# Minibinder variants against insulin-like growth factor binding protein 7

Target sequence: GPSIVTPPKDIWNVTGAKIYMSCEVLGVPTPVLTWNKILRGQYGVQRLELLPGDRDNLAIQTRGGPEKHEVTGWVLISPLSKEDAGEYECHASNSKGEATASARITVVDALQEIP

Starting binder, 66 residues: DYFRYAETNPLYRLGIKARPVRARLNPDTKLVKLRYKIEVDGKIRDKVITMAESDFRRFVRDQMAQ

Predicted starting complex, target first:
């Protein structure tokens, strides 16, 4: 099945920043790459798929094509807000299986300065 | 799967009105994939949620008990 060659990495930044989270996958057939936000609550774990247009400050980009067997995806967030904090999952799937990797975004208030 | 069209939205602790489109159970993983349509600022958008079937059944049971 598909494999994740470059998993996403944890990101720490302040409110207002511009950040990227990326994930690179390989597979034959070429995998479909999607992103989920992991929500944990009263009804267990929910994977909310990130879709274009979900939020004004969030964009999804994908690079790669059917001929390359390699797909890279990005989640772009600008400006970063406290609501963006949390766990994000890169999900790769094709007819032969699936693979996932996750990373956390931590957001700190940019106005918390002293001296 | 005992779900059909129901105006239930287990995402975000929200009372957002959402139109169910599809629920699919993967019998190997016991995960259910739920697709909803919502209207935001005049645009129709999809929301896709994956969760354990047992958690989803518990959610539905709680909704029906109200």
């Amino acid at each position: 099945g598909p494999s994740i060659v470059t998993p996403p990495k944890d990101i720490w930044n302040v409110t207002g920043a511009k950040i990227y989270m990326s994930c690179e996958v390989l597979g034959v057939p070429t995998p479909v790459l999607t992103w989920n936000k992991i929500l944990r609550g009263q009804y267990g774990v929910q994977r909310l798929e990130l879709l274009p247009g979900d939020r004004d400050n969030l964009a999804i980009q994908t690079r790669g094509g059917p001929e390359k067997h390699e797909v890279t995806g990005w989640v772009l967030i600008s400006p970063l807000s406290k609501e963006d904090a949390g766990e994000y999952e890169c999900h790769a799937s094709n007819s032969k299986g699936e693979a996932t990797a996750s990373a956390r975004i931590t957001v700190v208030d940019a106005l918390q300065e002293i001296p | 799967d005992y779900f059909r069209y129901a105006e239930t939205n287990p995402l975000y602790r929200l009372g957002i009105k959402a139109r169910p489109v599809r629920a699919r159970l993967n019998p190997d993983t016991k995960l259910v994939k739920l697709r909803y349509k919502i209207e935001v600022d005049g645009k129709i958008r999809d929301k896709v949620i994956t969760m354990a079937e047992s958690d989803f059944r518990r959610f539905v049971r709680d909704q029906m008990a109200q």

The site is a target strand running from Val45 to Glu49, together with its flanking loops and nearby Leu39. The binder's fifth strand pairs with it through backbone hydrogen bonds. At one end, the binder's second helix gathers around target Tyr43; at the other, basic binder residues meet target Gly53 and Asp54.

All structures and binding effects here, however plausible, are computed rather than measured. Each mutant is built on the working design, the best so far, and every replacement is in the binder.

## Thr50 to Tyr, Asp55 to Val

Binder Thr50 pairs its backbone with target Arg47, while Asp55, in the helix, rests against target Tyr43. The binder with both replacements is predicted to underperform the working design by a wide margin. It cannot be placed reliably, so its contacts are unknown. Added bulk on the strand or valine's poor fit to helices could be responsible.

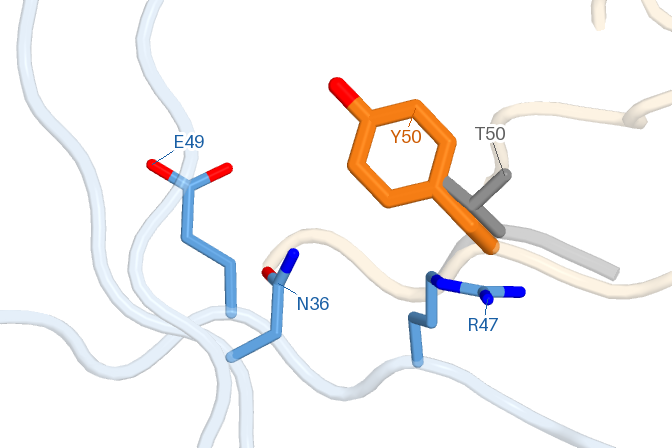
Thr50 to Tyr, overlaid on the earlier pose, with the old side chain gray, the new one orange, and target Asn36, Arg47 and Glu49 blue. Here and below, any dashes link polar atoms that lie close in one sampled model; a bond that most other predictions lack is treated as absent in the text.

## Pro10 to Ala, Asp46 to Asn, Ala52 to Thr, Phe59 to Tyr

Binder Phe59 lies against target Tyr43, and the other three only graze the target. Against the working design, this set likely loses on binding. Tyr59 keeps the ring contact, and binder Asn46 and Arg45 gain hydrogen bonds to target Asp54, so the contacts do not explain the loss.

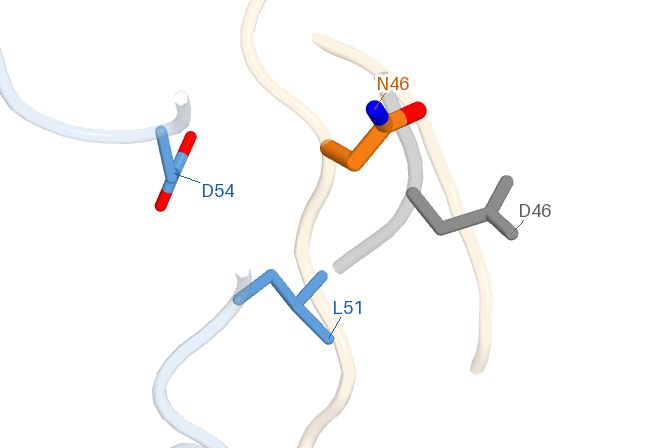
Asp46 to Asn beside target Leu51 and Asp54.

## Val48 to Trp, Thr50 to Glu, Met51 to Asn, Asp62 to Thr

Binder Val48 and Thr50 pair with target Glu49 and Arg47. Met51 touches target Gln46, and Asp62 hydrogen-bonds to target Tyr43. Frankly, the mutant looks like a large step backward in predicted binding. No dependable complex emerges, perhaps because the strand and helix contacts are disturbed together.

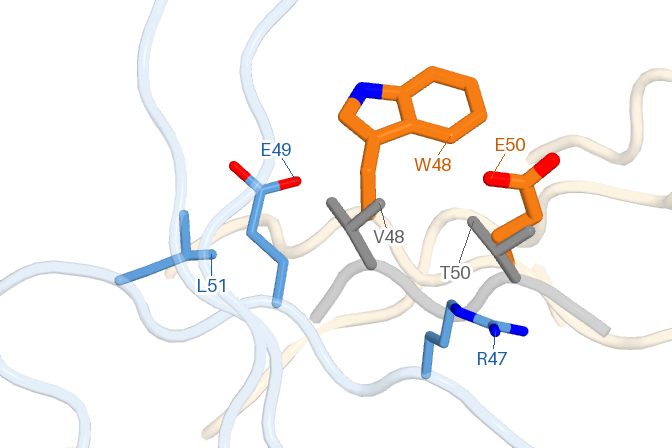
Val48 to Trp and Thr50 to Glu, overlaid on the earlier pose near target Arg47, Glu49 and Leu51.

## Leu11 to Ile, Tyr12 to Ile

Both residues, in the binder's first strand, brush target Gln46, and Leu11 also skims target Leu39. The predicted call is essentially no change in binding. Neither isoleucine holds a contact, suggesting that those light touches contribute little. The pair is not kept.

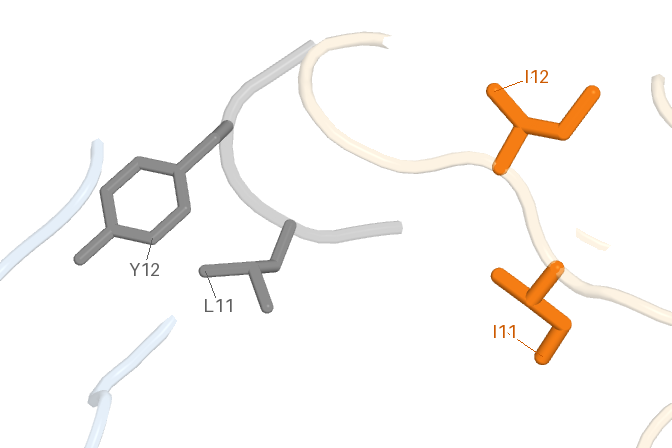
Leu11 to Ile and Tyr12 to Ile, with the old binder overlaid on the new pose.

## Tyr12 to Met, Arg13 to Glu

Binder Tyr12 just reaches target Gln46, while its neighbor Arg13 has no lasting partner. For this target, the pair is computed to be favorable, and it enters the working design. Neither new side chain engages the target steadily, so any benefit may be indirect, through the binder's fold or overall charge.

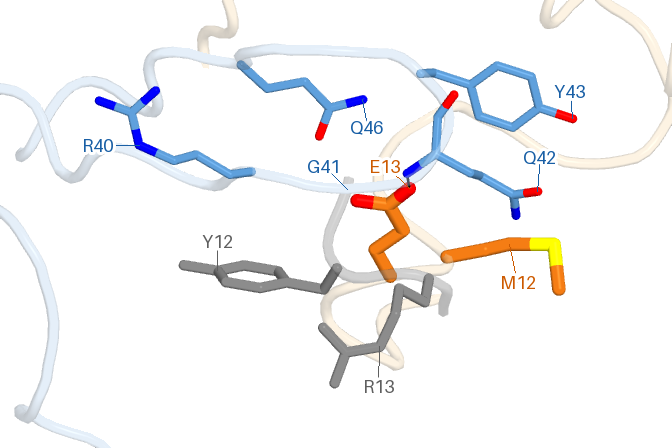
Tyr12 to Met and Arg13 to Glu near target Gln42, Tyr43 and Gln46, with the old binder overlaid on the new pose.

## Arg45 to Glu, Phe59 to Leu

Binder Arg45 hydrogen-bonds to the backbone of target Gly53, and Phe59 meets target Tyr43. This binder is predicted to fall far short of the working design, and its position on the target is uncertain. Glutamate may be unwelcome near target Asp54, or branched leucine may fit the tyrosine poorly.

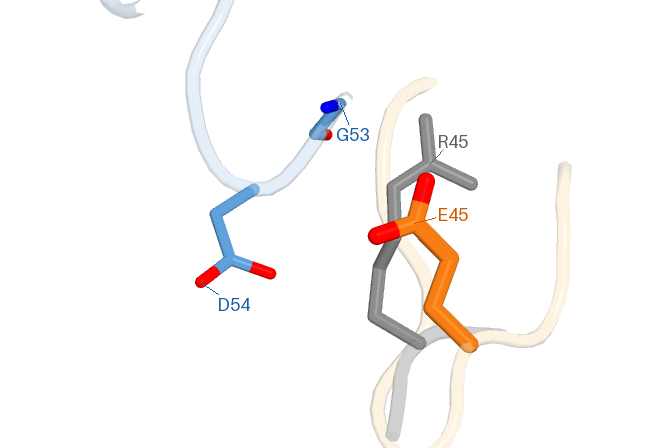
Arg45 to Glu beside target Gly53 and Asp54.

## Lys47 to Asn, Ile49 to Glu

Binder Lys47 lies along target Leu48 and forms a salt bridge with target Asp54; Ile49 presses on target Gln46. Against the working design, the pair likely loses heavily on binding. No trustworthy arrangement is found. One plausible cost is putting a charge at binder position 49, where a hydrophobic side chain covers the target strand.

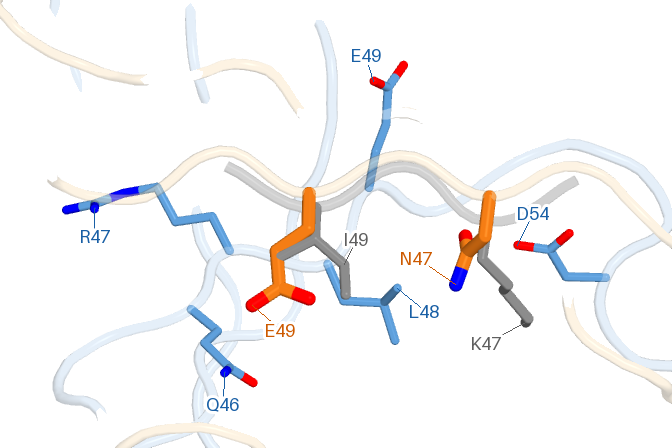
Lys47 to Asn and Ile49 to Glu, overlaid on the earlier pose near target Gln46, Leu48 and Asp54.

## Asp55 to Met, Arg58 to Asn

Both binder helix residues flank target Tyr43, and Arg58 also hydrogen-bonds to the backbone of target Gln42. In prediction, the mutant looks like a major setback, with no well-defined binding mode. Asparagine is probably too short for that bond, though losing Asp55 may matter as much.

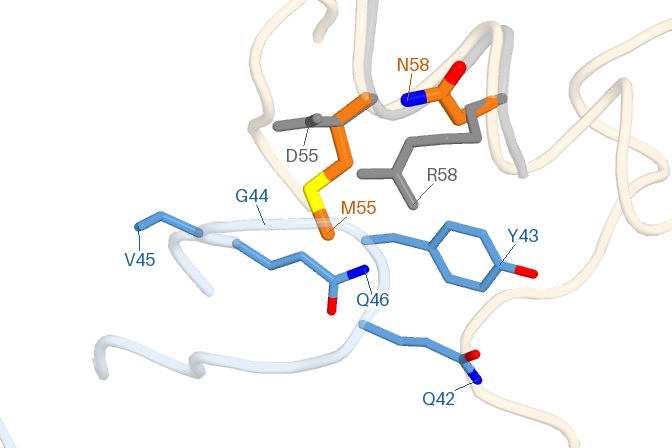
Asp55 to Met and Arg58 to Asn, overlaid on the earlier pose near target Gln42 and Tyr43.

## Lys47 to Arg, Met51 to Tyr

Binder Lys47 contacts target Leu48 and Asp54, and Met51 leans on target Gln46. The prediction here is reduced binding. Arg47 preserves both the packing and the salt bridge, and Tyr51 still meets target Gln46. With the same partners retained, the cause is unclear.

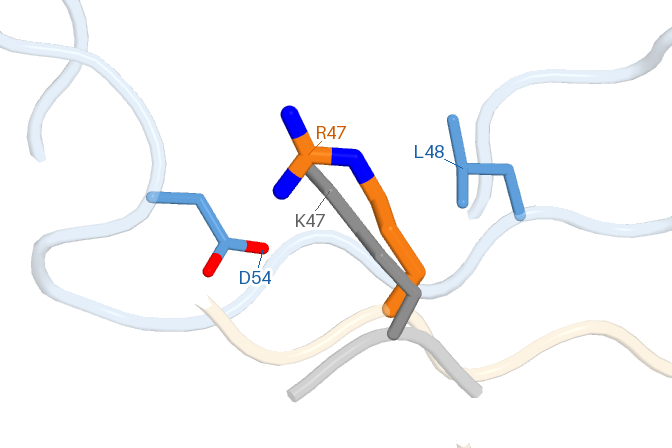
Lys47 to Arg beside target Leu48 and Asp54.

## Pro20 to Gly, Ala52 to Asp

Neither binder Pro20, in a loop, nor Ala52, in the fifth strand, touches the target consistently in the working design. The computed effect is favorable, and both replacements carry forward. The new residues also stay clear, but binder Pro10, Leu11 and Ile49 now settle against target Leu39, Tyr43 and Leu48, respectively. The binder may be seating itself a little differently.

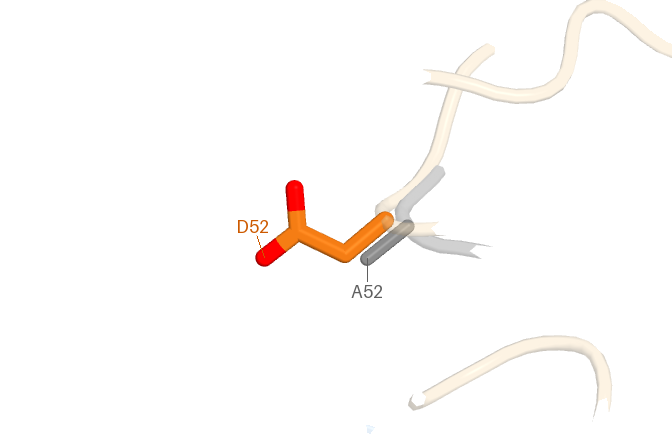
Ala52 to Asp, with no target residue near enough to show.

## Asp46 to Leu, Val48 to Asp

Binder Asp46 skims target Leu51 and Asp54, while Val48 pairs with and rests on target Glu49. The binder with these replacements is expected to underperform the working design badly. It has no reliable docked structure. Aspartate at binder position 48 could both weaken the strand and repel target Glu49.

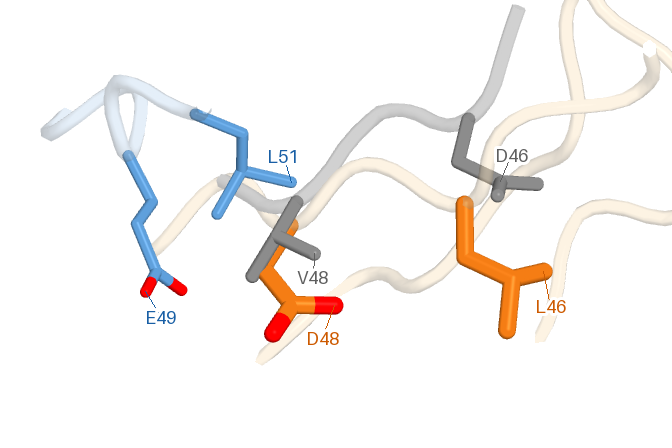
Asp46 to Leu and Val48 to Asp beside target Glu49 and Leu51.

## Thr29 to Tyr, Asp46 to Arg, Arg58 to Trp, Phe59 to Asn

Binder Thr29 grazes target Glu98, and Asp46 grazes target Leu51 and Asp54. Arg58 and Phe59 sit against target Tyr43, with Arg58 also bonding to target Gln42. Against the working design, this set likely binds far less well. Its placement is unresolved; disrupted packing around the tyrosine is a reasonable suspect.

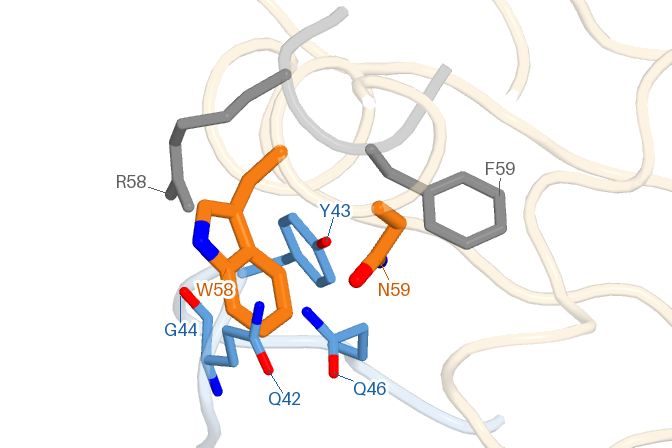
Arg58 to Trp and Phe59 to Asn, overlaid on the earlier pose near target Gln42 and Tyr43.

## Glu13 to Leu, Ile49 to Leu, Asp52 to Ala, Phe59 to Met

Binder Ile49 contacts target Leu48 and Phe59 contacts target Tyr43, while Glu13 and Asp52 lack regular partners. The mutant looks like an improvement in predicted binding and becomes the working design, with alanine restored at position 52.

Binder Leu49 spans target Gln46 and Leu48, Met59 keeps the tyrosine contact, and Leu13 and Ala52 stay out of the interface. Binder Leu14 gains target Leu39 and Leu48, as Pro10 and Leu11 give up their packing. Better coverage of those two target leucines may explain the gain, but no single replacement can be credited.

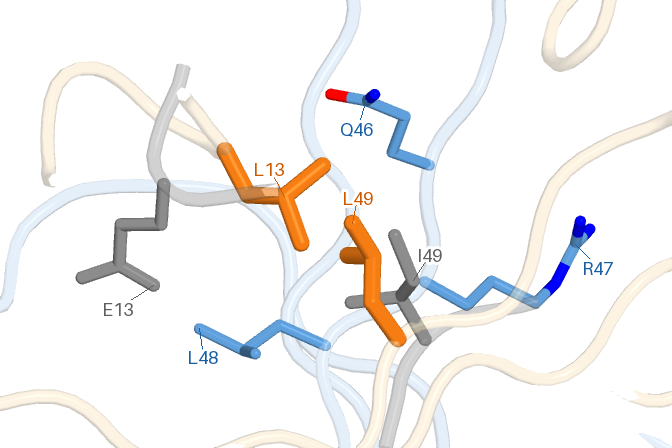
Ile49 to Leu and Glu13 to Leu, with target Gln46, Arg47 and Leu48.

## Leu49 to Asp, Met51 to Ile

Both binder residues lie against target Gln46, and Leu49 also covers target Leu48. The predicted call is sharply reduced binding. Ile51 retains its contact and binder Leu14 picks up target Gln46, but Asp49 hardly reaches the target strand. A short, charged side chain probably leaves that surface poorly covered.

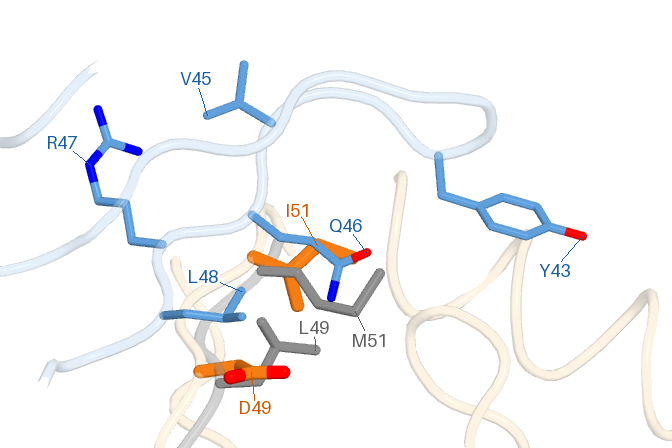
Leu49 to Asp and Met51 to Ile near target Tyr43, Gln46 and Leu48.

## Tyr2 to Leu, Asn9 to Arg, Pro27 to Glu, Lys47 to Glu

Of these binder residues, only Lys47 has a steady partner, through its salt bridge with target Asp54. The set has no appreciable computed effect and is not kept. Glu47 lies against target Leu48 despite the like charge of target Asp54 nearby, and the others remain uninvolved. The salt bridge seems dispensable, unless the other replacements compensate.

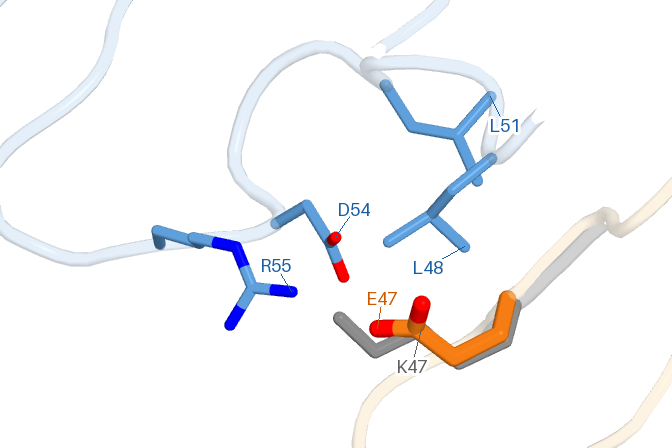
Lys47 to Glu among target Leu48, Leu51, Asp54 and Arg55.

## Leu14 to His, Leu49 to Glu

Binder Leu14 reaches from a loop to target Leu39 and Leu48, and Leu49 covers target Gln46 and Leu48. This binder is predicted to underperform the working design. His14 makes only glancing contacts, while binder Glu49 hydrogen-bonds to target Gln46 and still touches target Leu48. The new bond apparently does not repay the loss of two hydrophobic side chains.

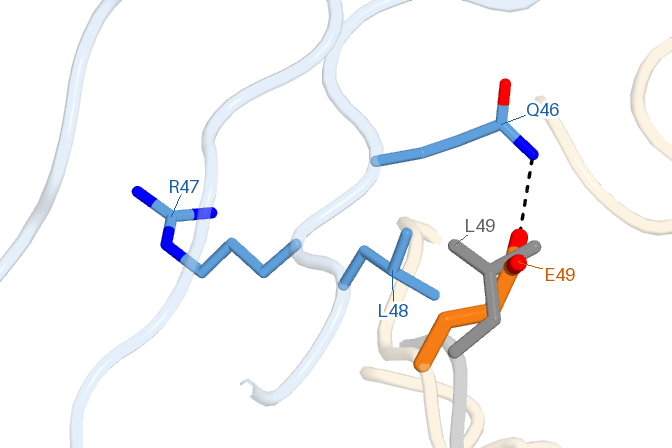
Leu49 to Glu beside target Gln46, Arg47 and Leu48.

## Arg45 to Lys, Asp46 to Tyr, Leu49 to Phe, Asp55 to Gly

Binder Arg45 bonds to target Gly53, and Asp46 brushes the same loop. Leu49 covers target Gln46 and Leu48, and Asp55 meets target Tyr43. Against the working design, this mutant likely loses a great deal of binding. Lys45 bonds to the backbone of target Gly53 and Asp54, and Tyr46 and Phe49 keep their predecessors' partners, but Gly55 scarcely touches the target tyrosine. Glycine may also loosen the helix.

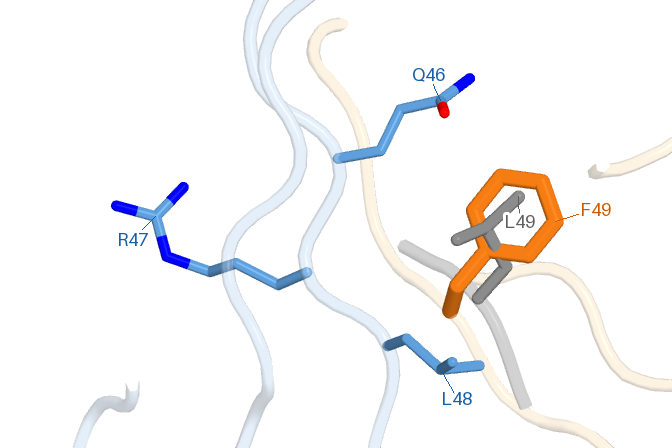
Leu49 to Phe beside target Gln46, Arg47 and Leu48.

## Leu14 to Ile, Arg45 to Ser

Binder Leu14 rests on target Leu39 and Leu48, and Arg45 bonds to target Gly53. In prediction, the mutant looks like a wash, and the working design stands. Ile14 covers both leucines, whereas Ser45 loses touch with the target. This suggests that the arginine's hydrogen bond is not essential.

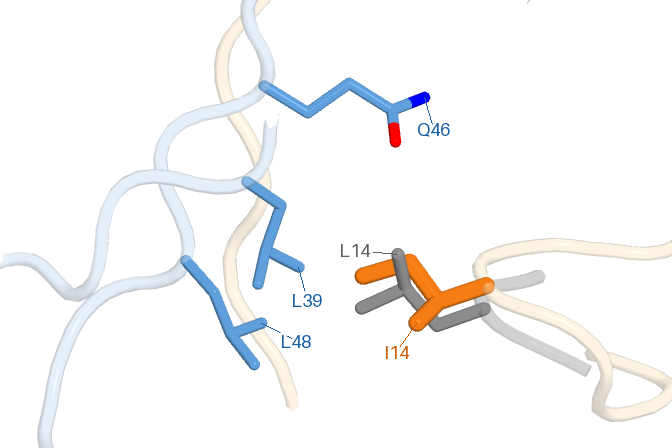
Leu14 to Ile beside target Leu39, Gln46 and Leu48.

## Leu14 to His, Arg45 to Asn, Asp46 to Leu, Asp55 to Leu

Binder Leu14 covers the two target leucines, Arg45 and Asp46 face the loop around target Gly53, and Asp55 touches target Tyr43. The prediction is much weaker binding. His14 keeps target Leu39 and bonds to target Gln46, but loses target Leu48. Asn45 and Leu46 only graze the loop. Leu55 contacts target Tyr43, Gly44 and Gln46, and binder Lys47 gains target Leu48. These added contacts may not offset a polar residue at binder position 14 or the loss of Asp55.

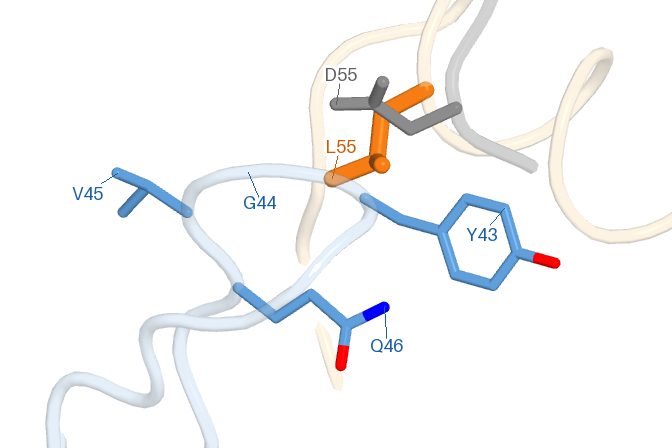
Asp55 to Leu beside target Tyr43, Gly44, Val45 and Gln46.

## The final design and what the target wants

The best design overall comes from the mutant combining Glu13 to Leu, Ile49 to Leu, Asp52 to Ala and Phe59 to Met. It differs from the start by Tyr12 to Met, Arg13 to Leu, Pro20 to Gly, Ile49 to Leu and Phe59 to Met. It is predicted to bind far better than the start, with a confidently modelled interface.

Final sequence: DYFRYAETNPLMLLGIKARGVRARLNPDTKLVKLRYKIEVDGKIRDKVLTMAESDFRRMVRDQMAQ

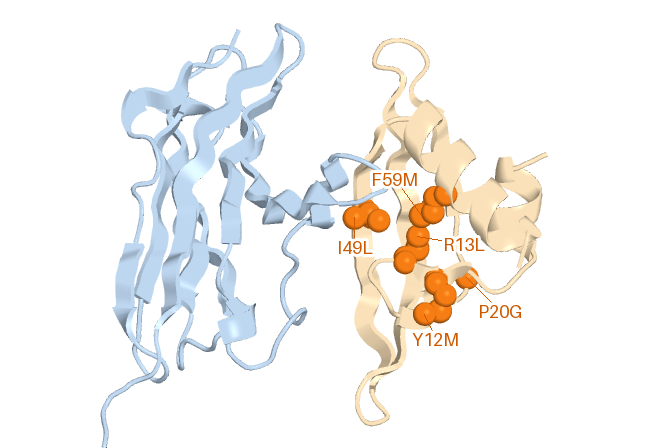
The final complex, with the target pale blue, the binder pale orange, and side chains that differ from the start as orange spheres.

The predictions favor a binder strand that pairs with target Glu49 and Arg47, here through Val48 and Thr50, both well suited to strands. They also favor hydrophobic cover alongside it: leucine at binder position 49 over target Gln46 and Leu48, methionine at 51 against target Gln46, and leucine or isoleucine at 14 over target Leu39 and Leu48. Around target Tyr43, the preferred binder helix combines hydrophobic Met59 with Asp55 and the hydrogen-bonding Arg58 and Asp62. The polar contacts of binder Arg45 and Lys47 appear more negotiable.

The predictions disfavor acidic residues at binder positions 48 and 49, histidine at 14, and every tested mutant that replaces Thr50, Met51, Asp55 or Arg58. Because the replacements all come in groups, these preferences are inferences. Overall, the predictions favor preserving the strand pairing, the hydrophobic cover and the helix around target Tyr43 over adding hydrogen bonds.